# Mutating a Minibinder Against NADH-Quinone Oxidoreductase Subunit 2

A tryptophan, the only one in the target sequence, lies on a strand at the binding site, which also takes in nearby loops and helices. The target is NADH-quinone oxidoreductase subunit 2 from Planctomycetota, and the binder is a helical protein of 65 residues.

Target: MSTGDRILTDEMIAEIKEFFPRYPSRQAVTLPALHIVNEKLRHVPLQAVVEIAQLLDLAPAEVQDTLSFYGMFPQDKPHGRTRAWVCRSISCALRGGDELLEHMCDEAGIEPGQTTPDGSLTLEFAECLGACEHAPCILANEELHKSVTKEEATKLLGTFK

Starting binder: SGKRLFYEALILIYRLARQGRSEAEVERMIREPVEYLLYKLSSPEEAEKYKREIYEEFRRLFRSQ

Here is the predicted structure of the unmutated complex.
Amino acid sequence: MSTGDRILTDEMIAEIKEFFPRYPSRQAVTLPALHIVNEKLRHVPLQAVVEIAQLLDLAPAEVQDTLSFYGMFPQDKPHGRTRAWVCRSISCALRGGDELLEHMCDEAGIEPGQTTPDGSLTLEFAECLGACEHAPCILANEELHKSVTKEEATKLLGTFK
Amino acid sequence: SGKRLFYEALILIYRLARQGRSEAEVERMIREPVEYLLYKLSSPEEAEKYKREIYEEFRRLFRSQ
């Protein structure tokens, strides 16, 4: 078997190609391609970067630059099925946001930026989530939780599978 | 989805500002998500709302120095 580690499936390739008619250049499809891979694999390994570059007729460095600059695509390990971001803005810190993040990390058994062993959760902080008057805030995937207590955070952690 | 892209753009803007990136550099970084993906992943009404909110937060951040 010449290679068993090709990352882009036929399904991914087809989805990426759906962007070709709507975008002005192949380089403009880079970000959509990264999102498609990350949605399926929850990370974008270096091999996927090379394969995307081949598909888009770009240099691998061009794809990697977009990935690194955007900064939301892990390359080494998949992020959790839930990505939770705890706000650490000044308003959130004044209302216990740092203590809330610490509490959640202790309960989940991980440090910020890490993923739980079962792959259910990656817990991170965000400099701001745009909701400072509702501090402290947690963004779990696409759901913003406002004015979160430690007790509510514990319940929320129990929902992540 | 367009909502996920919206939050990713917000997190990125604040993260890059904390790293000391210039206003022009950060604006260039968010332009592609706003111009190409947001309207693909959202209804036109939602995309316009997300675009407005992203640029309002961007302006607030770089005008409040």
């Amino acid at each position: 078997m010449s290679t068993g580690d090709r990352i882009l499936t036929d399904e991914m390739i087809a989805e990426i190609k759906e962007f070709f008619p709507r975008y002005p250049s192949r380089q403009a499809v880079t970000l959509p391609a990264l999102h498609i891979v990350n949605e399926k694999l929850r990370h974008v390994p270096l091999q996927a970067v090379v394969e995307i570059a081949q598909l888009l007729d770009l240099a691998p460095a061009e794809v990697q630059d977009t990935l690194s600059f955007y900064g939301m695509f892990p390359q080494d390990k998949p992020h959790g099925r839930t990505r939770a971001w705890v706000c650490r803005s000044i308003s959130c810190a004044l209302r216990g946001g740092d203590e809330l993040l610490e509490h959640m990390c202790d309960e989940a058994g991980i440090e910020p930026g890490q993923t739980t062993p079962d792959g259910s959760l990656t817990l991170e902080f965000a400099e701001c989530l745009g909701a400072c008057e509702h501090a402290p805030c947690i963004l779990a995937n696409e759901e913003l939780h406002k004015s979160v207590t430690k007790e509510e955070a514990t319940k929320l952690l129990g929902t992540f599978k | 989805s367009g909502k996920r892209l919206f939050y990713e753009a917000l997190i990125l803007i604040y993260r890059l500002a904390r790293q000391g990136r210039s206003e022009a550099e950060v604006e260039r970084m968010i332009r592609e998500p706003v111009e190409y993906l947001l309207y693909k992943l959202s209804s036109p009404e939602e995309a316009e709302k997300y675009k407005r909110e992203i640029y309002e937060e961007f302006r607030r951040l770089f005008r409040s120095q």

The binder's first helix runs past that tryptophan, Trp85, and the target's Met72, Glu127 and Leu139. Its second helix lies against the target's Phe19, Tyr23, Leu31 and Tyr70. All structures and effects here are computed rather than measured, and come from comparing predicted interfaces. Each mutant is made from the best design so far, called the parent, and judged against it.

1. A9F and E35M together send predicted binding sharply upward. Ala9, on the first helix, has no lasting contact, whereas Phe9 nestles against the target's Leu31, Tyr70 and Met72, plausibly filling a hydrophobic space that a methyl group cannot. Position 35, on the second helix, stays clear of the target as either glutamate or methionine. The contacts point to Phe9, although this mutant alone cannot divide the credit. Both mutations are carried forward.

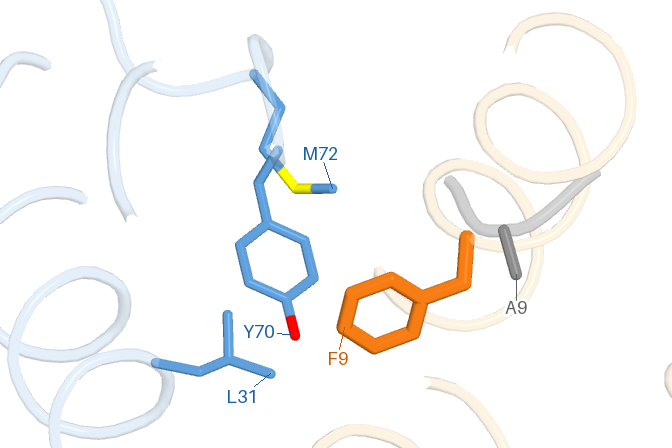
A9F, with the old side chain in gray, the new one in orange, and the target's Leu31, Tyr70 and Met72 in blue. In every panel, a dashed line is a polar contact in that particular model; some don't hold up in repeat predictions, and the text doesn't count them.

2. One would expect the L10M mutant to bind about as tightly as the parent. Leu10, on the first helix, only grazes the target's Leu129, and methionine finds no regular partner. Exchanging nonpolar residues at this fringe seems to matter little, and the parent stands.

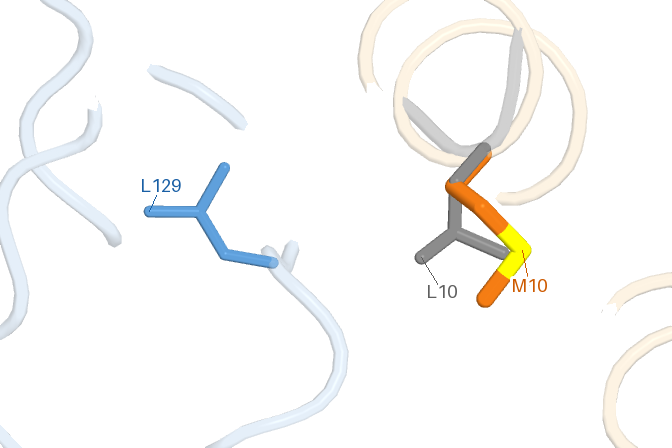
L10M beside the target's Leu129.

3. The form carrying R4L and K40E is predicted to grip the target less tightly. On the first helix, Arg4 gives up a salt bridge to the target's Glu39 and contact with Asn141, leaving leucine against Glu142. On the second, position 40 stays on the target's Phe19 but trades a salt bridge with Glu18 for one with Arg22. The original positive charges may suit these acidic neighbors better, though either mutation could be responsible. Neither is kept.

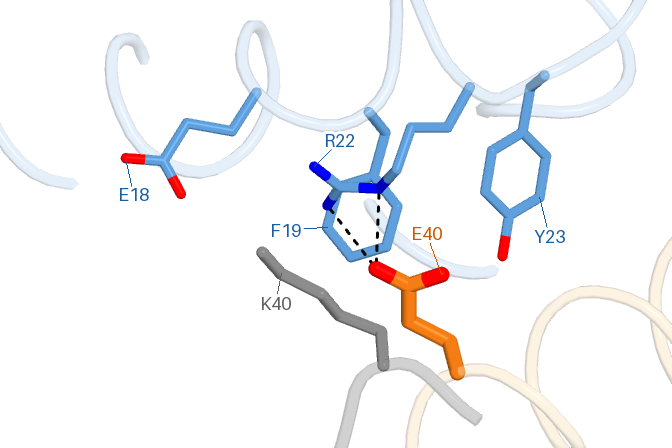
K40E among the target's Glu18, Phe19, Arg22 and Tyr23.

4. With V34I introduced, computed affinity holds about steady. Val34, on the second helix, brushes the target's Leu31 and Tyr70, and the longer isoleucine settles against Tyr70. The closer fit brings no evident benefit, so valine stays.

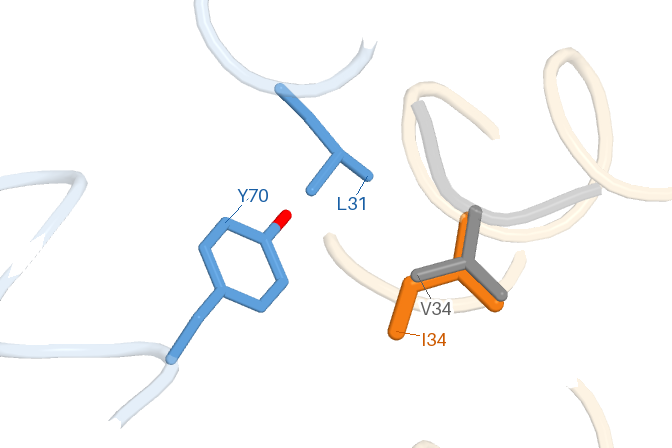
V34I near the target's Leu31 and Tyr70.

5. E8M appears detrimental to predicted binding. Glu8, on the first helix, rests on the target's Trp85, whereas methionine turns to Met72. The binder's Phe9 loses its own contact with Met72, and its Leu41 leaves the target's His35. The new side chain may be competing with a neighbor for the same surface. Glu8 is retained.

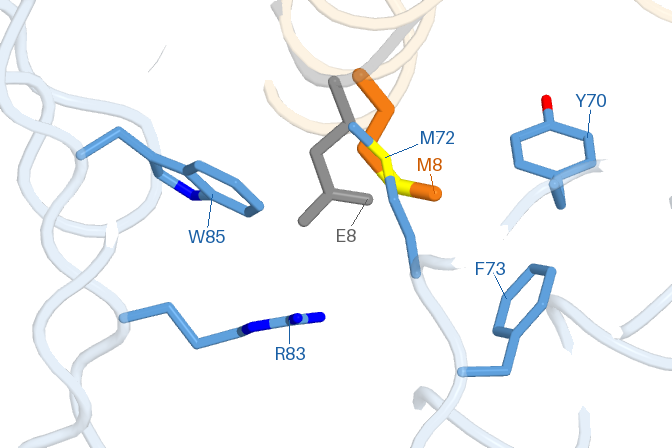
E8M with the target's Met72, Arg83 and Trp85.

6. In this model, L5Y leaves the binder worse at binding the target. Like Leu5, the tyrosine reaches from the first helix to the target's His35, and it adds a hydrogen bond to Glu39. However, backbone hydrogen bonds linking the binder's Pro33 and Leu37 to the target's Tyr23 disappear, suggesting that the ring displaces the second helix. The mutation is dropped.

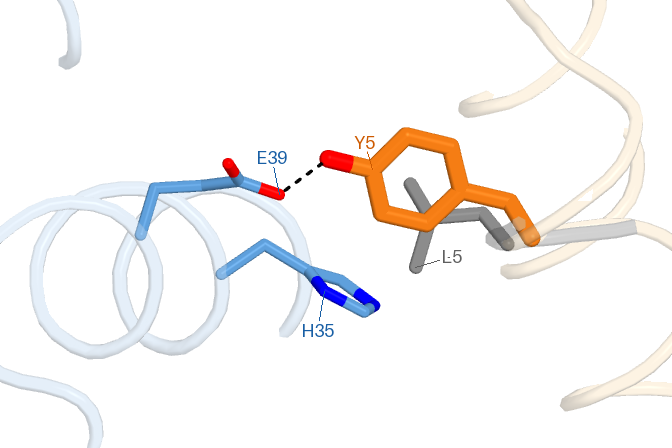
L5Y beside the target's His35 and Glu39.

7. For F9A, the direction of predicted binding is steeply downward. Removing the ring ends this position's contacts with the target's Leu31, Tyr70 and Met72, and the binder's Leu5, Glu8 and Leu37 also lose packing. Because the binder still carries Met35, this reversal isolates Phe9 and supports it as the main source of the first mutant's gain. The parent keeps its phenylalanine.

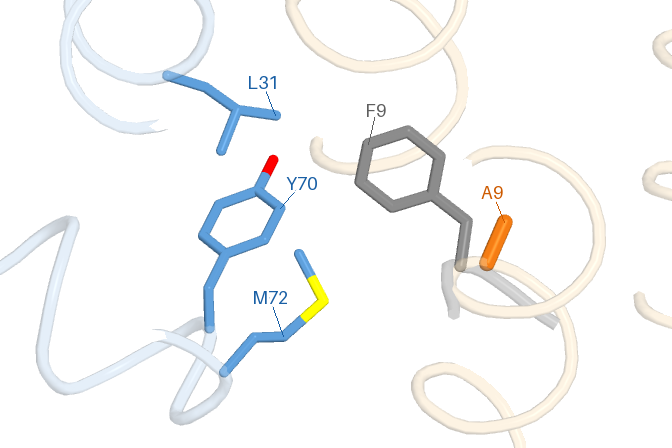
F9A facing the target's Leu31, Tyr70 and Met72.

8. One would expect the mutant with L5Q and Y14L to bind far more weakly than the parent. In the parent's first helix, Leu5 meets the target's His35 and Tyr14 covers its Cys128. The mutant cannot be placed reliably on the target, so there are no new contacts to explain the result. Added polarity at position 5, loss of the ring at 14, or both may be to blame, and both are discarded.

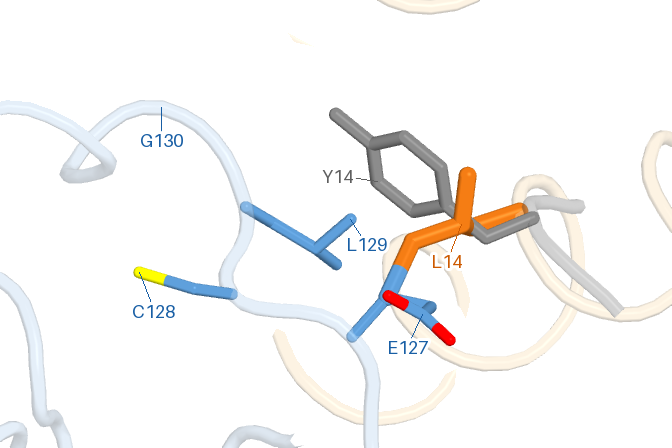
Y14L along the target's Glu127, Cys128, Leu129 and Gly130.

9. The form with E8K and I11V is predicted to hold the target much less tightly. The parent's Glu8 and Ile11 both lean from the first helix onto the target's Trp85, and Ile11 also reaches Ala126 and Leu129. Reversing a charge while shortening a neighbor could undo this patch, but the mutant's placement is too uncertain to show how. The parent is unchanged.

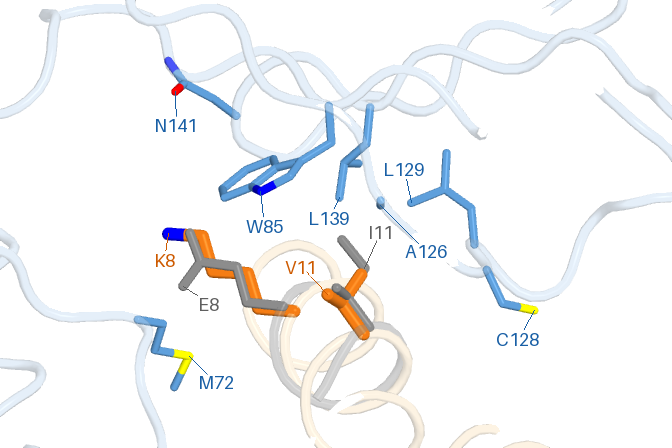
E8K and I11V with the target's Met72, Trp85, Ala126 and Leu129.

10. With K40P introduced, modelled affinity falls. Proline still touches the target's Phe19 but cannot form lysine's salt bridge to Glu18, a link also lost in the mutant containing K40E. Proline may distort the second helix as well, which would fit the binder's Phe9 slipping off the target's Leu31 and Tyr70. Lys40 remains.

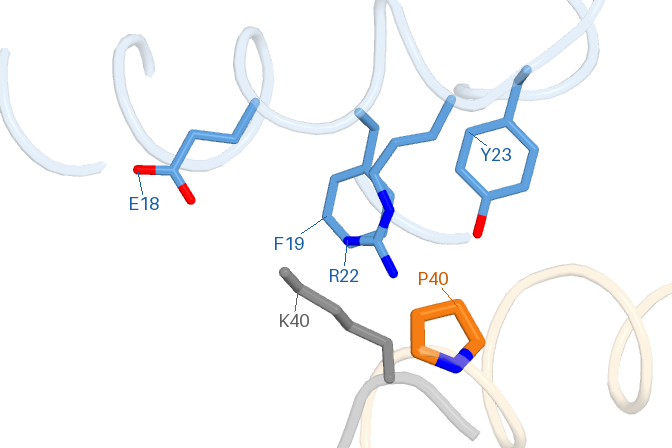
K40P near the target's Glu18, Phe19, Arg22 and Tyr23.

11. The combination of Y7L and L16Y appears harmful to computed binding. Both lie on the first helix. Tyr7 spans the target's Leu139 and Glu142, while leucine keeps only Leu139. Leu16 lies against the target's Phe69, while tyrosine instead hydrogen-bonds to the backbone of Phe69 and Tyr70. The new bonds apparently do not repay the lost packing, although the two effects cannot be separated. Neither mutation is adopted.

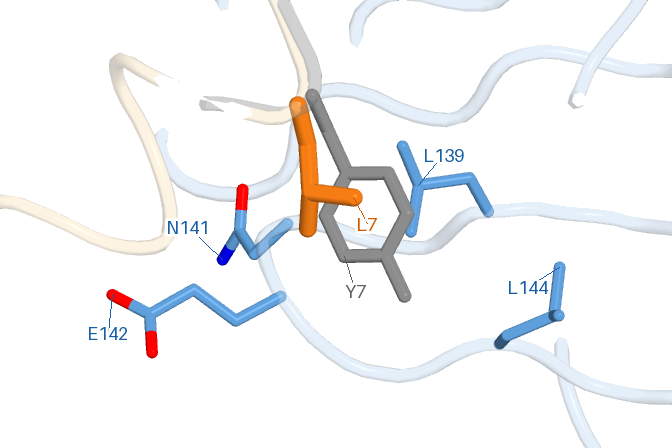
Y7L beside the target's Leu139, Asn141, Glu142 and Leu144.

12. In this model, L37A leaves the binder far worse at binding. Leu37 projects from the second helix among the target's Phe19, Leu31, Pro32 and His35, with a backbone hydrogen bond to Tyr23. Alanine sustains none of these contacts, and the binder's Glu8, Phe9 and Met29 lose packing too. Leu37 probably serves as a hydrophobic anchor, and it is retained.

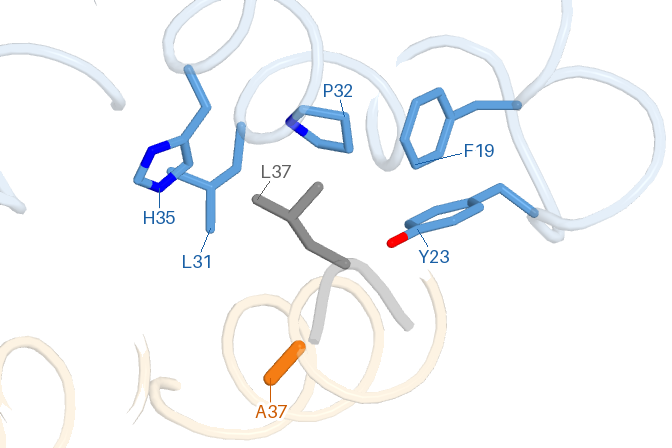
L37A among the target's Phe19, Tyr23, Leu31, Pro32 and His35.

13. L5S and Y7W together send predicted binding sharply downward. The parent's Leu5 rests on the target's His35, and its Tyr7 on the target's Leu139 and Glu142. No trustworthy arrangement emerges for the mutant, so the cause remains open. Serine may cover too little surface, or tryptophan may need too much room. Both are set aside.

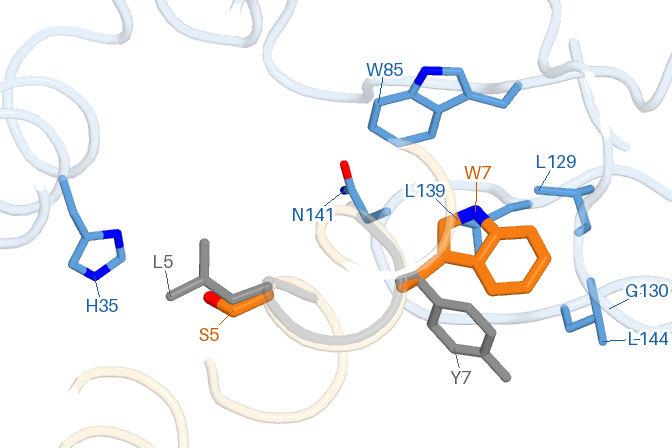
L5S and Y7W, laid onto the parent's pose, with the target's His35, Trp85, Leu139 and Leu144.

14. One would expect the I11H mutant to bind more tightly than the parent. Histidine preserves isoleucine's packing against the target's Trp85 and Ala126, exchanges Leu129 for Glu127, and hydrogen-bonds to the Glu127 backbone. A ring that can both pack and bond seems well suited to this junction of strand and loop. The binder's Arg4 also moves, leaving the target's Glu39 for the backbone of Arg83 despite the nearby like charge. I11H is carried forward.

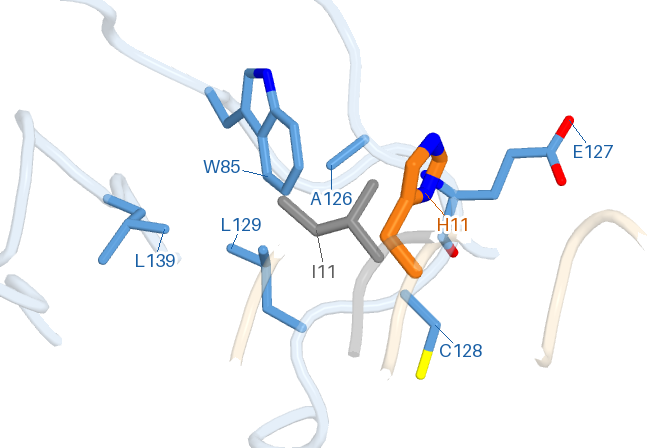
I11H with the target's Trp85, Ala126, Glu127 and Leu129.

15. The E32L form is predicted to grip the target less tightly than the new parent. Glu32, on the second helix, just skims the target's Tyr23 and Pro24, and leucine skims only Tyr23. Such faint contacts do not explain the decline. Glu32 stays.

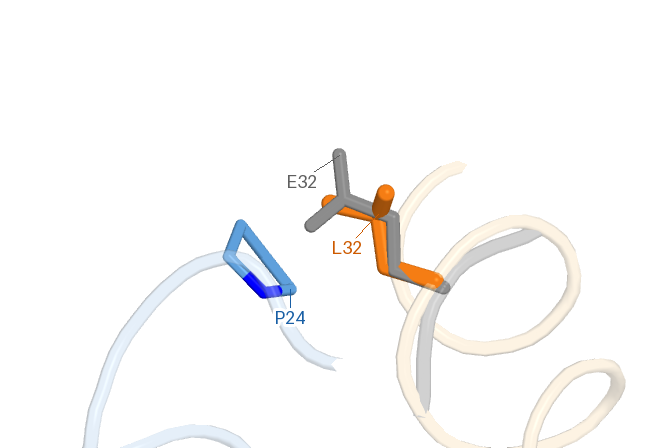
E32L next to the target's Pro24.

16. With P33E introduced, computed affinity rises. Pro33, on the second helix, sits against the target's Leu31. Glutamate lies on the target's Ala28 instead, keeps the backbone hydrogen bond with Tyr23, and gains a hydrogen bond to Tyr70, whose hydroxyl is a natural partner for a carboxylate. The binder's Glu32 also settles onto the target's Pro24. The benefit may come from the new bond, from relieving the helix of a proline, or both. P33E is kept.

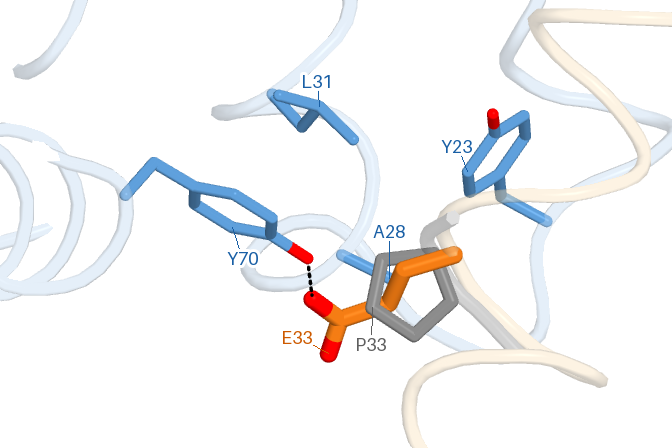
P33E among the target's Tyr23, Ala28, Leu31 and Tyr70.

The best design overall carries A9F, I11H, P33E and E35M, and is predicted to bind far better than the starting binder.

Final binder: SGKRLFYEFLHLIYRLARQGRSEAEVERMIREEVMYLLYKLSSPEEAEKYKREIYEEFRRLFRSQ

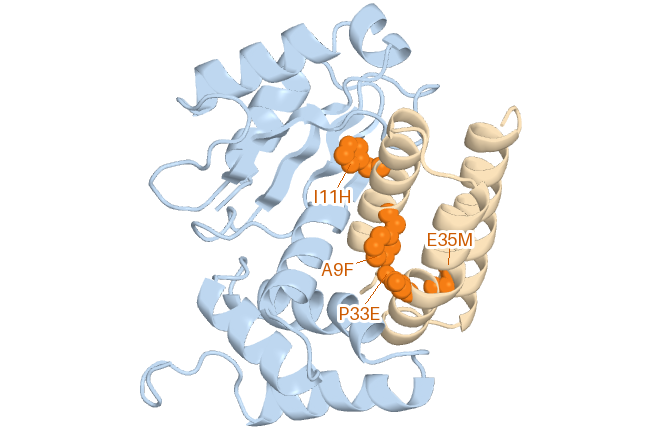
The final complex, with the target in pale blue, the binder in pale orange, and the side chains that differ from the start as orange spheres.

Against this target, the predictions favor a large hydrophobic anchor on each helix: Phe9 for the target's Leu31, Tyr70 and Met72, and Leu37 for its Phe19, Leu31, Pro32 and His35. Around these anchors they favor polar side chains that also pack. His11 lies on the target's Trp85 while bonding to the Glu127 backbone, and Glu33 lies on its Ala28 while bonding to Tyr70. Lys40 pairs with the target's Glu18, and Glu8 rests on its Trp85 and, in the final complex, pairs with Arg83. Leucine is preferred at binder position 5, opposite the target's His35. The binder's Arg4, Tyr7, Tyr14 and Leu16 also seem worth keeping, though the evidence comes only from double mutants.

The predictions disfavor trimming either anchor to alanine, placing proline at position 40, or replacing the binder's Glu8 with methionine or Glu32 with leucine. Conservative changes at positions 10 and 34 offer little, and a new hydrogen bond appears most useful when the surrounding contacts largely survive it.